Student: A tryptophan sits among the greasy helical side chains of this site. What protein is it part of?

Tutor: An exopolysaccharide biosynthesis protein from Morganellaceae, possibly just one domain. All structures and binding effects here are model predictions, untested by experiment.

Student: The target sequence is: MQSYIKYKLHKWARKGSWLSDLLDRMFLRNKKIAIVSDNCWGIRLYKNLNRPYNTPFIGLTIPPDDFLKIISNLEEYLNIELKISDFSNADKFPVAFLSGIRINFIHYKNEEDAIEKWNRRRLRLMSFLNENGIDSIIFKSCHVDSKDDVFVKKFKELDLKRKIFLEKDSIIIKRNGDFPDGLELYEIRLLYYFNFIKLFKYL

The starting minibinder, our first template, is: LERFKKALQEFAEDEDESFEELVKKLEEKESSGGDDEEIEKLLEEFDRNMKRNFYSAVGVSSEEELEEFAQRLAR

What does E27Y do? This glutamate in binder helix 1 only grazes target I5 and S170.

Tutor: It outperforms the start in silico and becomes the template. The tyrosine rests against target I5 and I171. Those isoleucines probably prefer an uncharged neighbor, though the ring itself may not be essential.

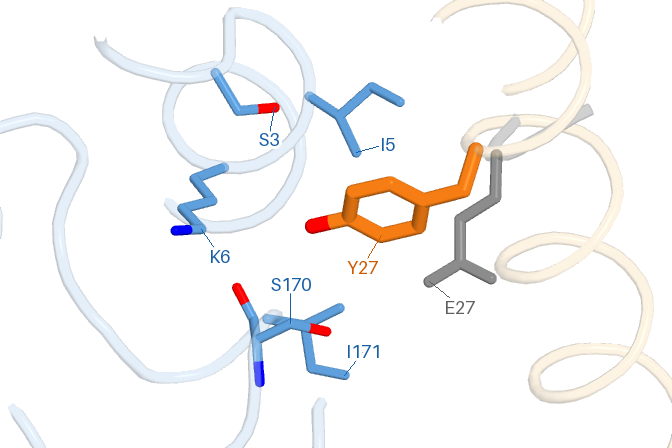
E27Y near target I5 and I171, with the old side chain gray, the new one orange and target residues blue. The close-ups each come from a single predicted structure, whose polar contacts are dashed; the discussion ignores those that don't recur across predictions.

Student: How about L26Q/R75Y? Binder L26, in helix 1, lies against target I5 and L9, while the terminal R75 has no lasting contact.

Tutor: The predicted effect is strongly negative, with no reliable bound structure. A polar amide may suit that aliphatic patch poorly, but R75Y could contribute.

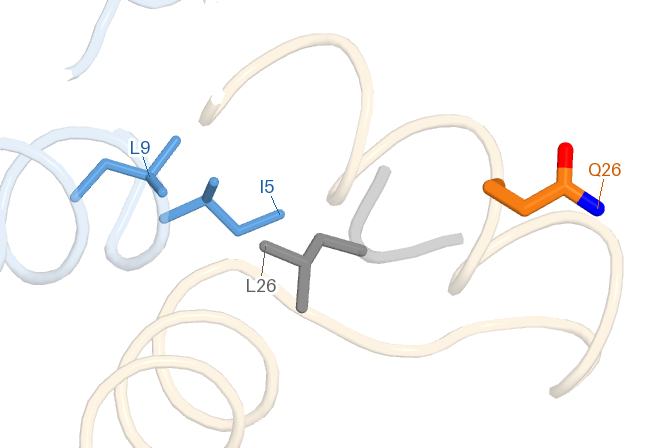
L26Q beside target I5 and L9, overlaid on the template's pose.

Student: And L8I/Y27L/E63M? Binder L8, in helix 1, meets target M26 and F27; Y27 meets I5 and I171; E63, in helix 3, brushes W18.

Tutor: This set underperforms badly in silico, and its placement is uncertain. All the replacements are hydrophobic, so perhaps shape matters: isoleucine branches closer to the backbone than leucine does. No single change can be blamed.

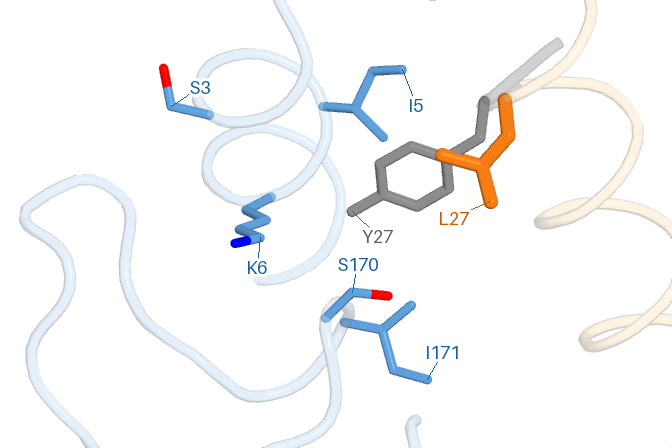
Y27L near target I5 and I171.

Student: What of F19V/V23Y/L73I? In binder helix 1, F19 touches target L9, W12, I171 and L191, and V23 touches I171. In helix 3, L73 touches target M26.

Tutor: It is computed to be unfavorable. The valine retains only target W12 and L191, the tyrosine reaches I5, L9, S170 and I171, and the isoleucine stays on M26. Binder D16 gains contact with target Y192 and backbone hydrogen bonds to Y193 and F194, while binder I39 leaves target Y4. The new contacts may not make up for the missing phenylalanine.

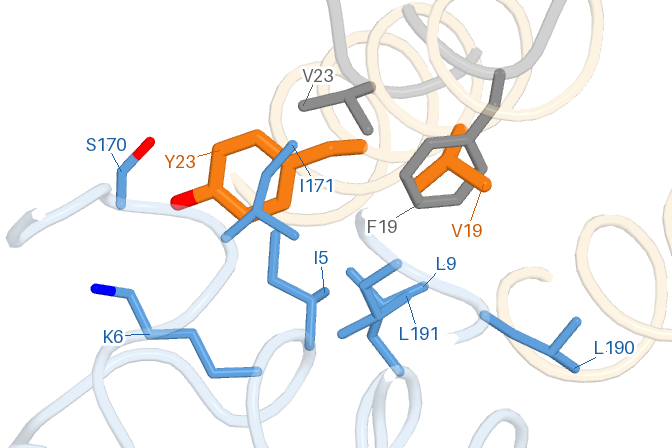
F19V/V23Y among target I5, L9, I171 and L191.

Student: Take E13V/F19D/F54V. Binder E13 has no steady partner, F19 sits in that same cluster, and F54, in helix 2, spans target L19, L22, L23 and M26.

Tutor: The predicted effect is severely negative, and no dependable complex emerges. Burying aspartate among nonpolar groups is probably costly, and valine offers much less surface than F54.

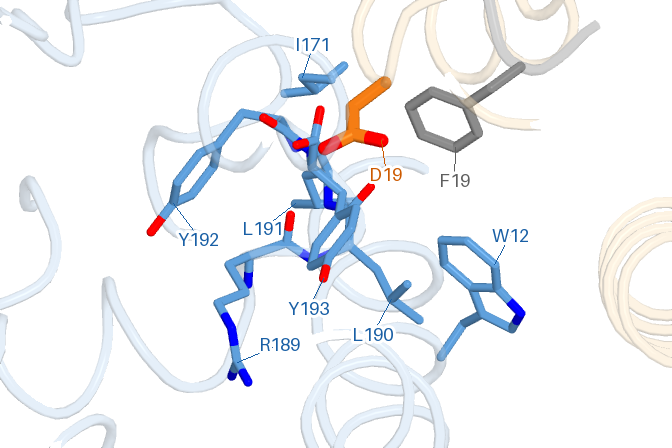
F19D near target W12, I171 and L191, overlaid on the template's pose.

Student: What happens with A12N/L73R? Binder A12, in helix 1, skims target F194, and L73 leans on target M26.

Tutor: The pair is computed to be highly unfavorable, leaving the binding mode unresolved. Arginine would bring positive charge near target R29, and asparagine is a weak helix former; either could matter.

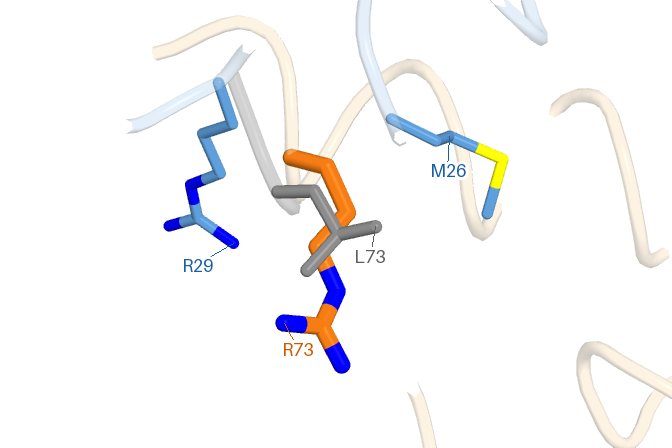
L73R near target M26 and R29.

Student: And E40L/F54L? In binder helix 2, E40 hydrogen-bonds to target Y4 and makes a salt bridge with K8, while F54 covers the leucines and M26.

Tutor: It underperforms heavily in silico, with no trustworthy pose. Leucine cannot make the glutamate's polar bonds and may underfill the phenylalanine's space.

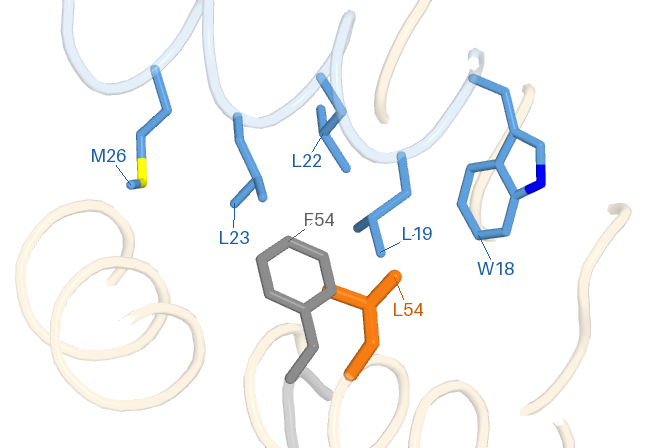
F54L facing target L19, L22, L23 and M26.

Student: How does L26Y/I39M/K51L fare? Binder L26 contacts target I5 and L9. In helix 2, I39 contacts target Y4 and I5, and K51 contacts W18.

Tutor: The predicted effect is sharply negative, and the binder cannot be placed with confidence. Tyrosine and methionine may fit poorly around target I5, although the changes aren't separated.

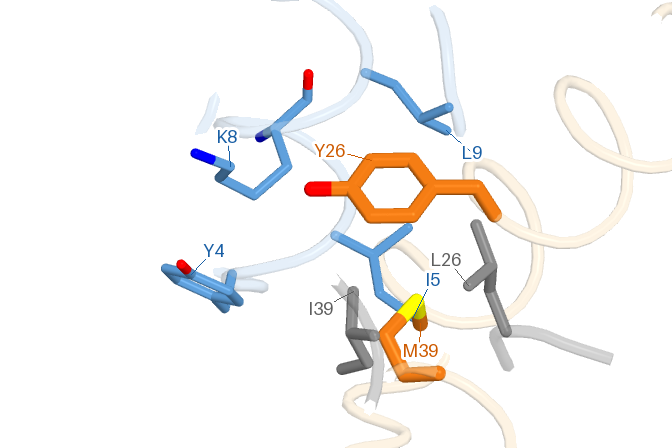
L26Y/I39M around target Y4, I5 and L9, overlaid on the template's pose.

Student: Consider L43R/F46I, both in binder helix 2. L43 lies on target K8 and that tryptophan, W12, which F46 also touches.

Tutor: This is computed to be very unfavorable, without a credible docked structure. Arginine could repel target K8, and isoleucine takes an aromatic partner away from W12.

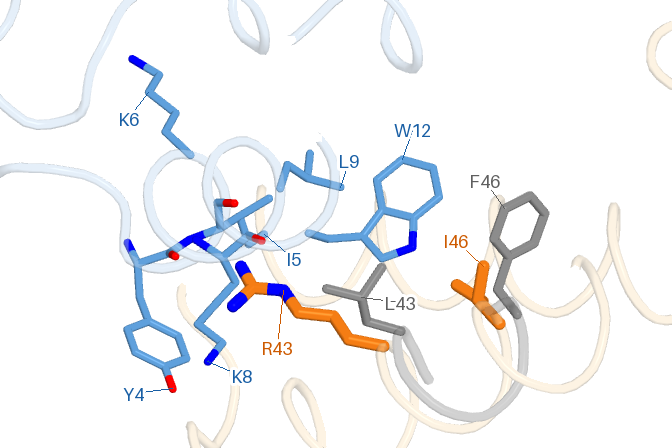
L43R/F46I near target K8 and W12, overlaid on the template's pose.

Student: What about K5F/E30N, in helix 1? Binder K5 is near the like-charged target K31, and E30 rests on target I5.

Tutor: It underperforms by a wide margin in silico, and the pose is in doubt. The contacts don't explain this well, since removing a repulsion should help. Asparagine might weaken the helix.

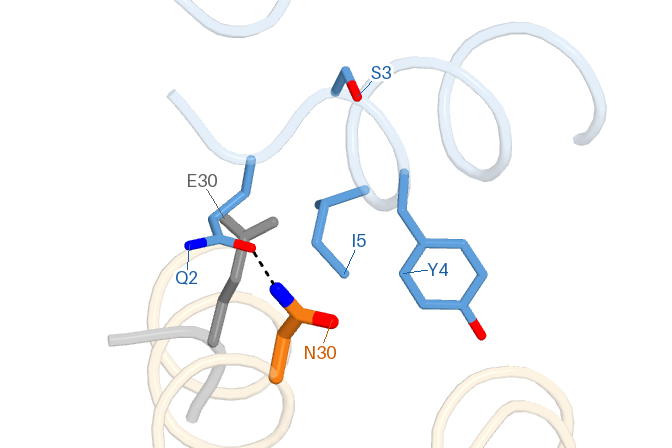
E30N near target Q2 and I5.

Student: And L1W/K5L/Q9Y? Binder L1, at the chain's start, grazes target M26 and R29; K5 is near target K31; Q9, in helix 1, brushes target F27.

Tutor: The predicted effect is positive, and this becomes the template. The tryptophan lies on target R29 and the leucine on F27. The tyrosine meets target F27, I197 and K201, hydrogen-bonding to the K201 backbone. Binder E30 also gains a hydrogen bond to the target Q2 backbone. Wider nonpolar coverage and less repulsion plausibly help, but the credit belongs to the set.

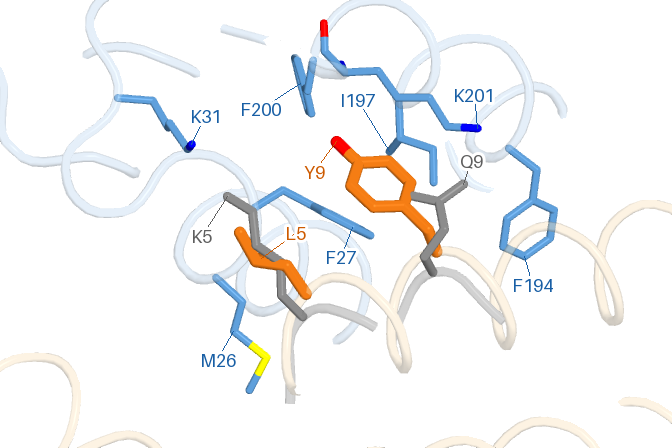
K5L/Q9Y near target F27, K31, I197 and K201.

Student: What does D16M/E30N/V58W do? Binder D16, in helix 1, touches target F194. E30 touches target M1, Q2 and I5 and has that hydrogen bond. V58, in helix 2, touches target M26.

Tutor: It is computed to be strongly unfavorable, with no convincing complex. E30N recurs, which is suspicious but inconclusive, as tryptophan could also crowd target M26.

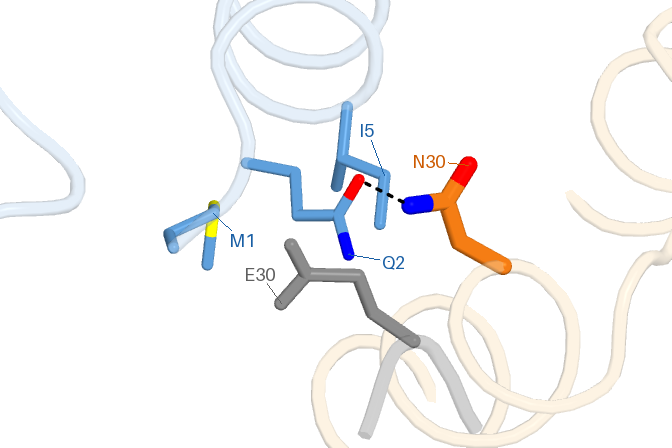
E30N beside target M1, Q2 and I5.

Student: How about K51I/A74M? Binder K51 now only skims target W18, and A74, in helix 3, has no steady partner.

Tutor: The pair outperforms the template in silico and replaces it. The isoleucine settles against target W18 and the methionine against R25. An indole ring and an arginine's carbon chain both offer nonpolar surface, so either contact may help.

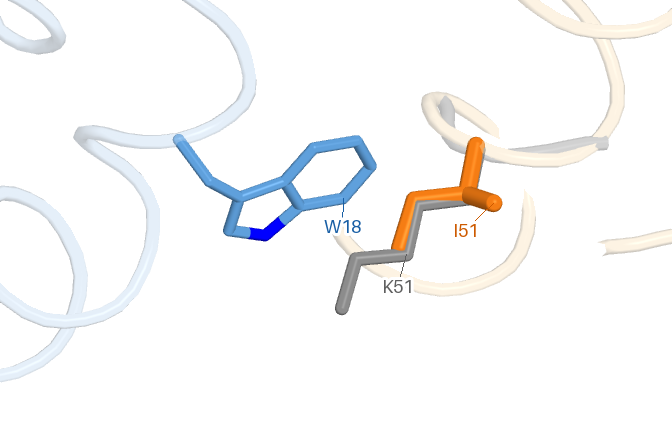
K51I next to target W18.

Student: And E30Y/D36W? Binder E30 sits on target I5, and D36, in helix 2, on target Y4.

Tutor: The predicted effect is deeply negative, and no pose can be trusted. The large rings may crowd this end of the target helix, or the lost acidic groups may matter.

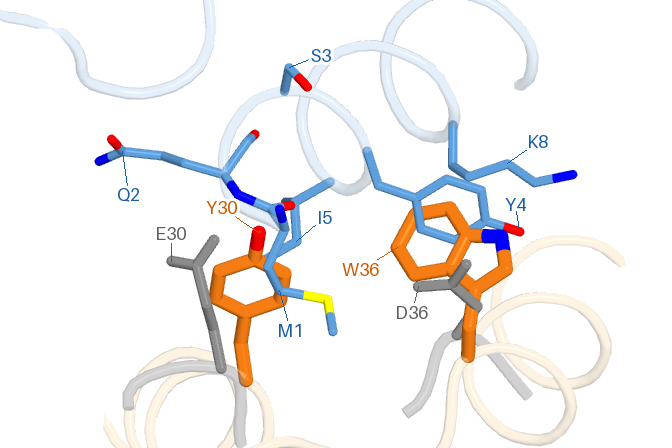
E30Y/D36W near target Y4 and I5, overlaid on the template's pose.

Student: What about L73I alone? Binder L73 touches target M26 and R29, and its backbone hydrogen-bonds to R29.

Tutor: It is computed to be about neutral, so the template stays. Isoleucine loses the packing against target R29 but keeps M26 and the hydrogen bond. That points to F19V or V23Y as the likelier source of the earlier loss.

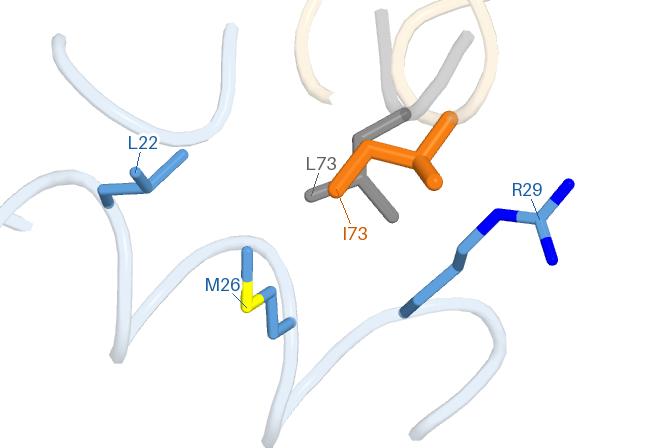
L73I beside target M26 and R29.

Student: And L8G alone? Binder L8 still nestles against target M26 and F27.

Tutor: It underperforms drastically in silico. Glycine hardly reaches either residue. Binder F54 loses target M26 and binder E40 its hydrogen bond to target Y4, while binder helix 3 picks up contacts with target W18 and L22. Removing the side chain probably leaves a cavity and loosens the helix.

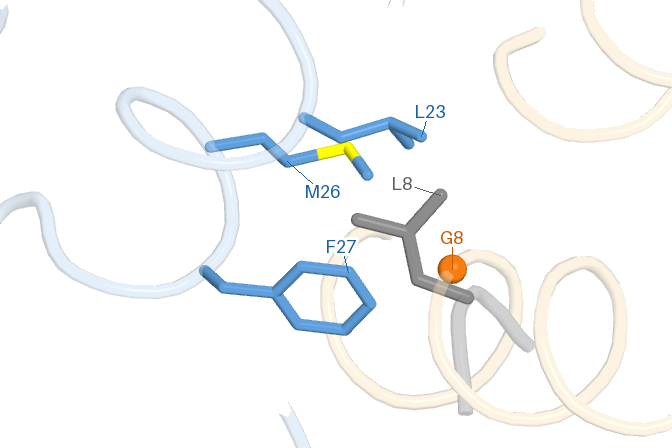
L8G opposite target M26 and F27.

Student: What of F4D/Y27Q? Binder F4, in helix 1, touches target M26, and Y27 now touches just target I5.

Tutor: The predicted effect is roughly nil, and the template is kept. Aspartate makes no steady contact, glutamine grazes target I5 and S170, and binder W1 now reaches target M26, perhaps compensating. Neither replaced ring seems essential in this background.

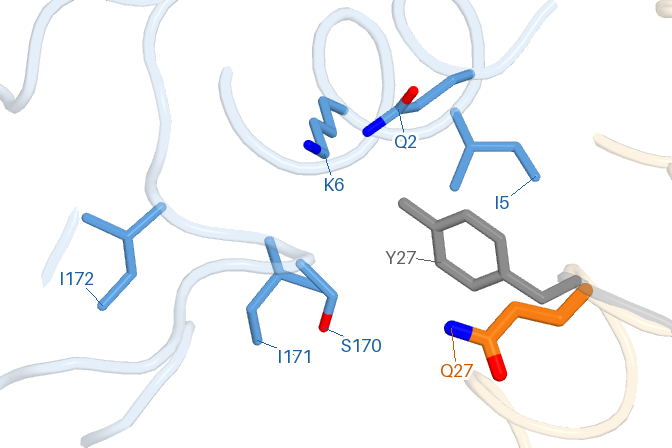
Y27Q near target I5 and S170.

Student: Which design is best overall?

Tutor: The one carrying L1W/K5L/Q9Y/E27Y/K51I/A74M. It far outperforms the start in silico, with a confidently modelled interface.

Its sequence is: WERFLKALYEFAEDEDESFEELVKKLYEKESSGGDDEEIEKLLEEFDRNMIRNFYSAVGVSSEEELEEFAQRLMR

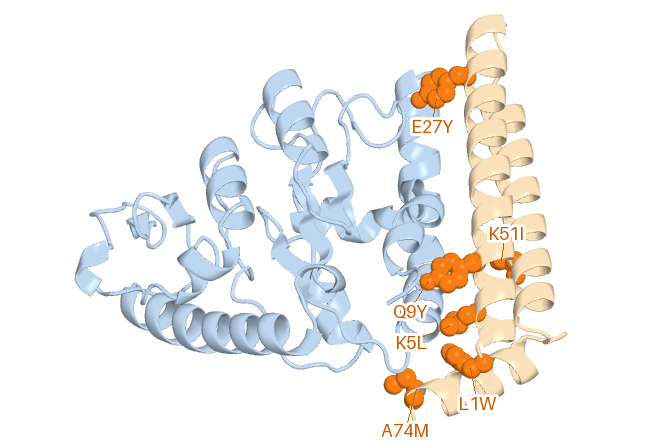
The whole final complex, with the target pale blue, the binder pale orange and side chains that differ from the start as orange spheres.

Student: So what does this target want?

Tutor: The predictions favor a preserved hydrophobic core. The clearest case is binder L8, a leucine against target M26 and F27. Grouped changes also suggest keeping large aromatics at binder F19 and F46, by target W12, and at F54, over the target's leucines. They likewise support aliphatic side chains at binder L26, I39 and L43, along target I5, K8 and L9, and binder E40's bonds to target Y4 and K8.

The predicted gains come where loose contacts become uncharged packing: binder W1 on target R29, L5 and Y9 on F27, Y27 on I5, I51 on W18, and M74 on R25. Binder positions 4 and 27 tolerate a joint polar swap, and 73 accepts isoleucine.

The predictions argue against glycine at binder position 8 and, less certainly, against shrinking the core aromatics, putting polar or charged groups into the core, or replacing binder E30.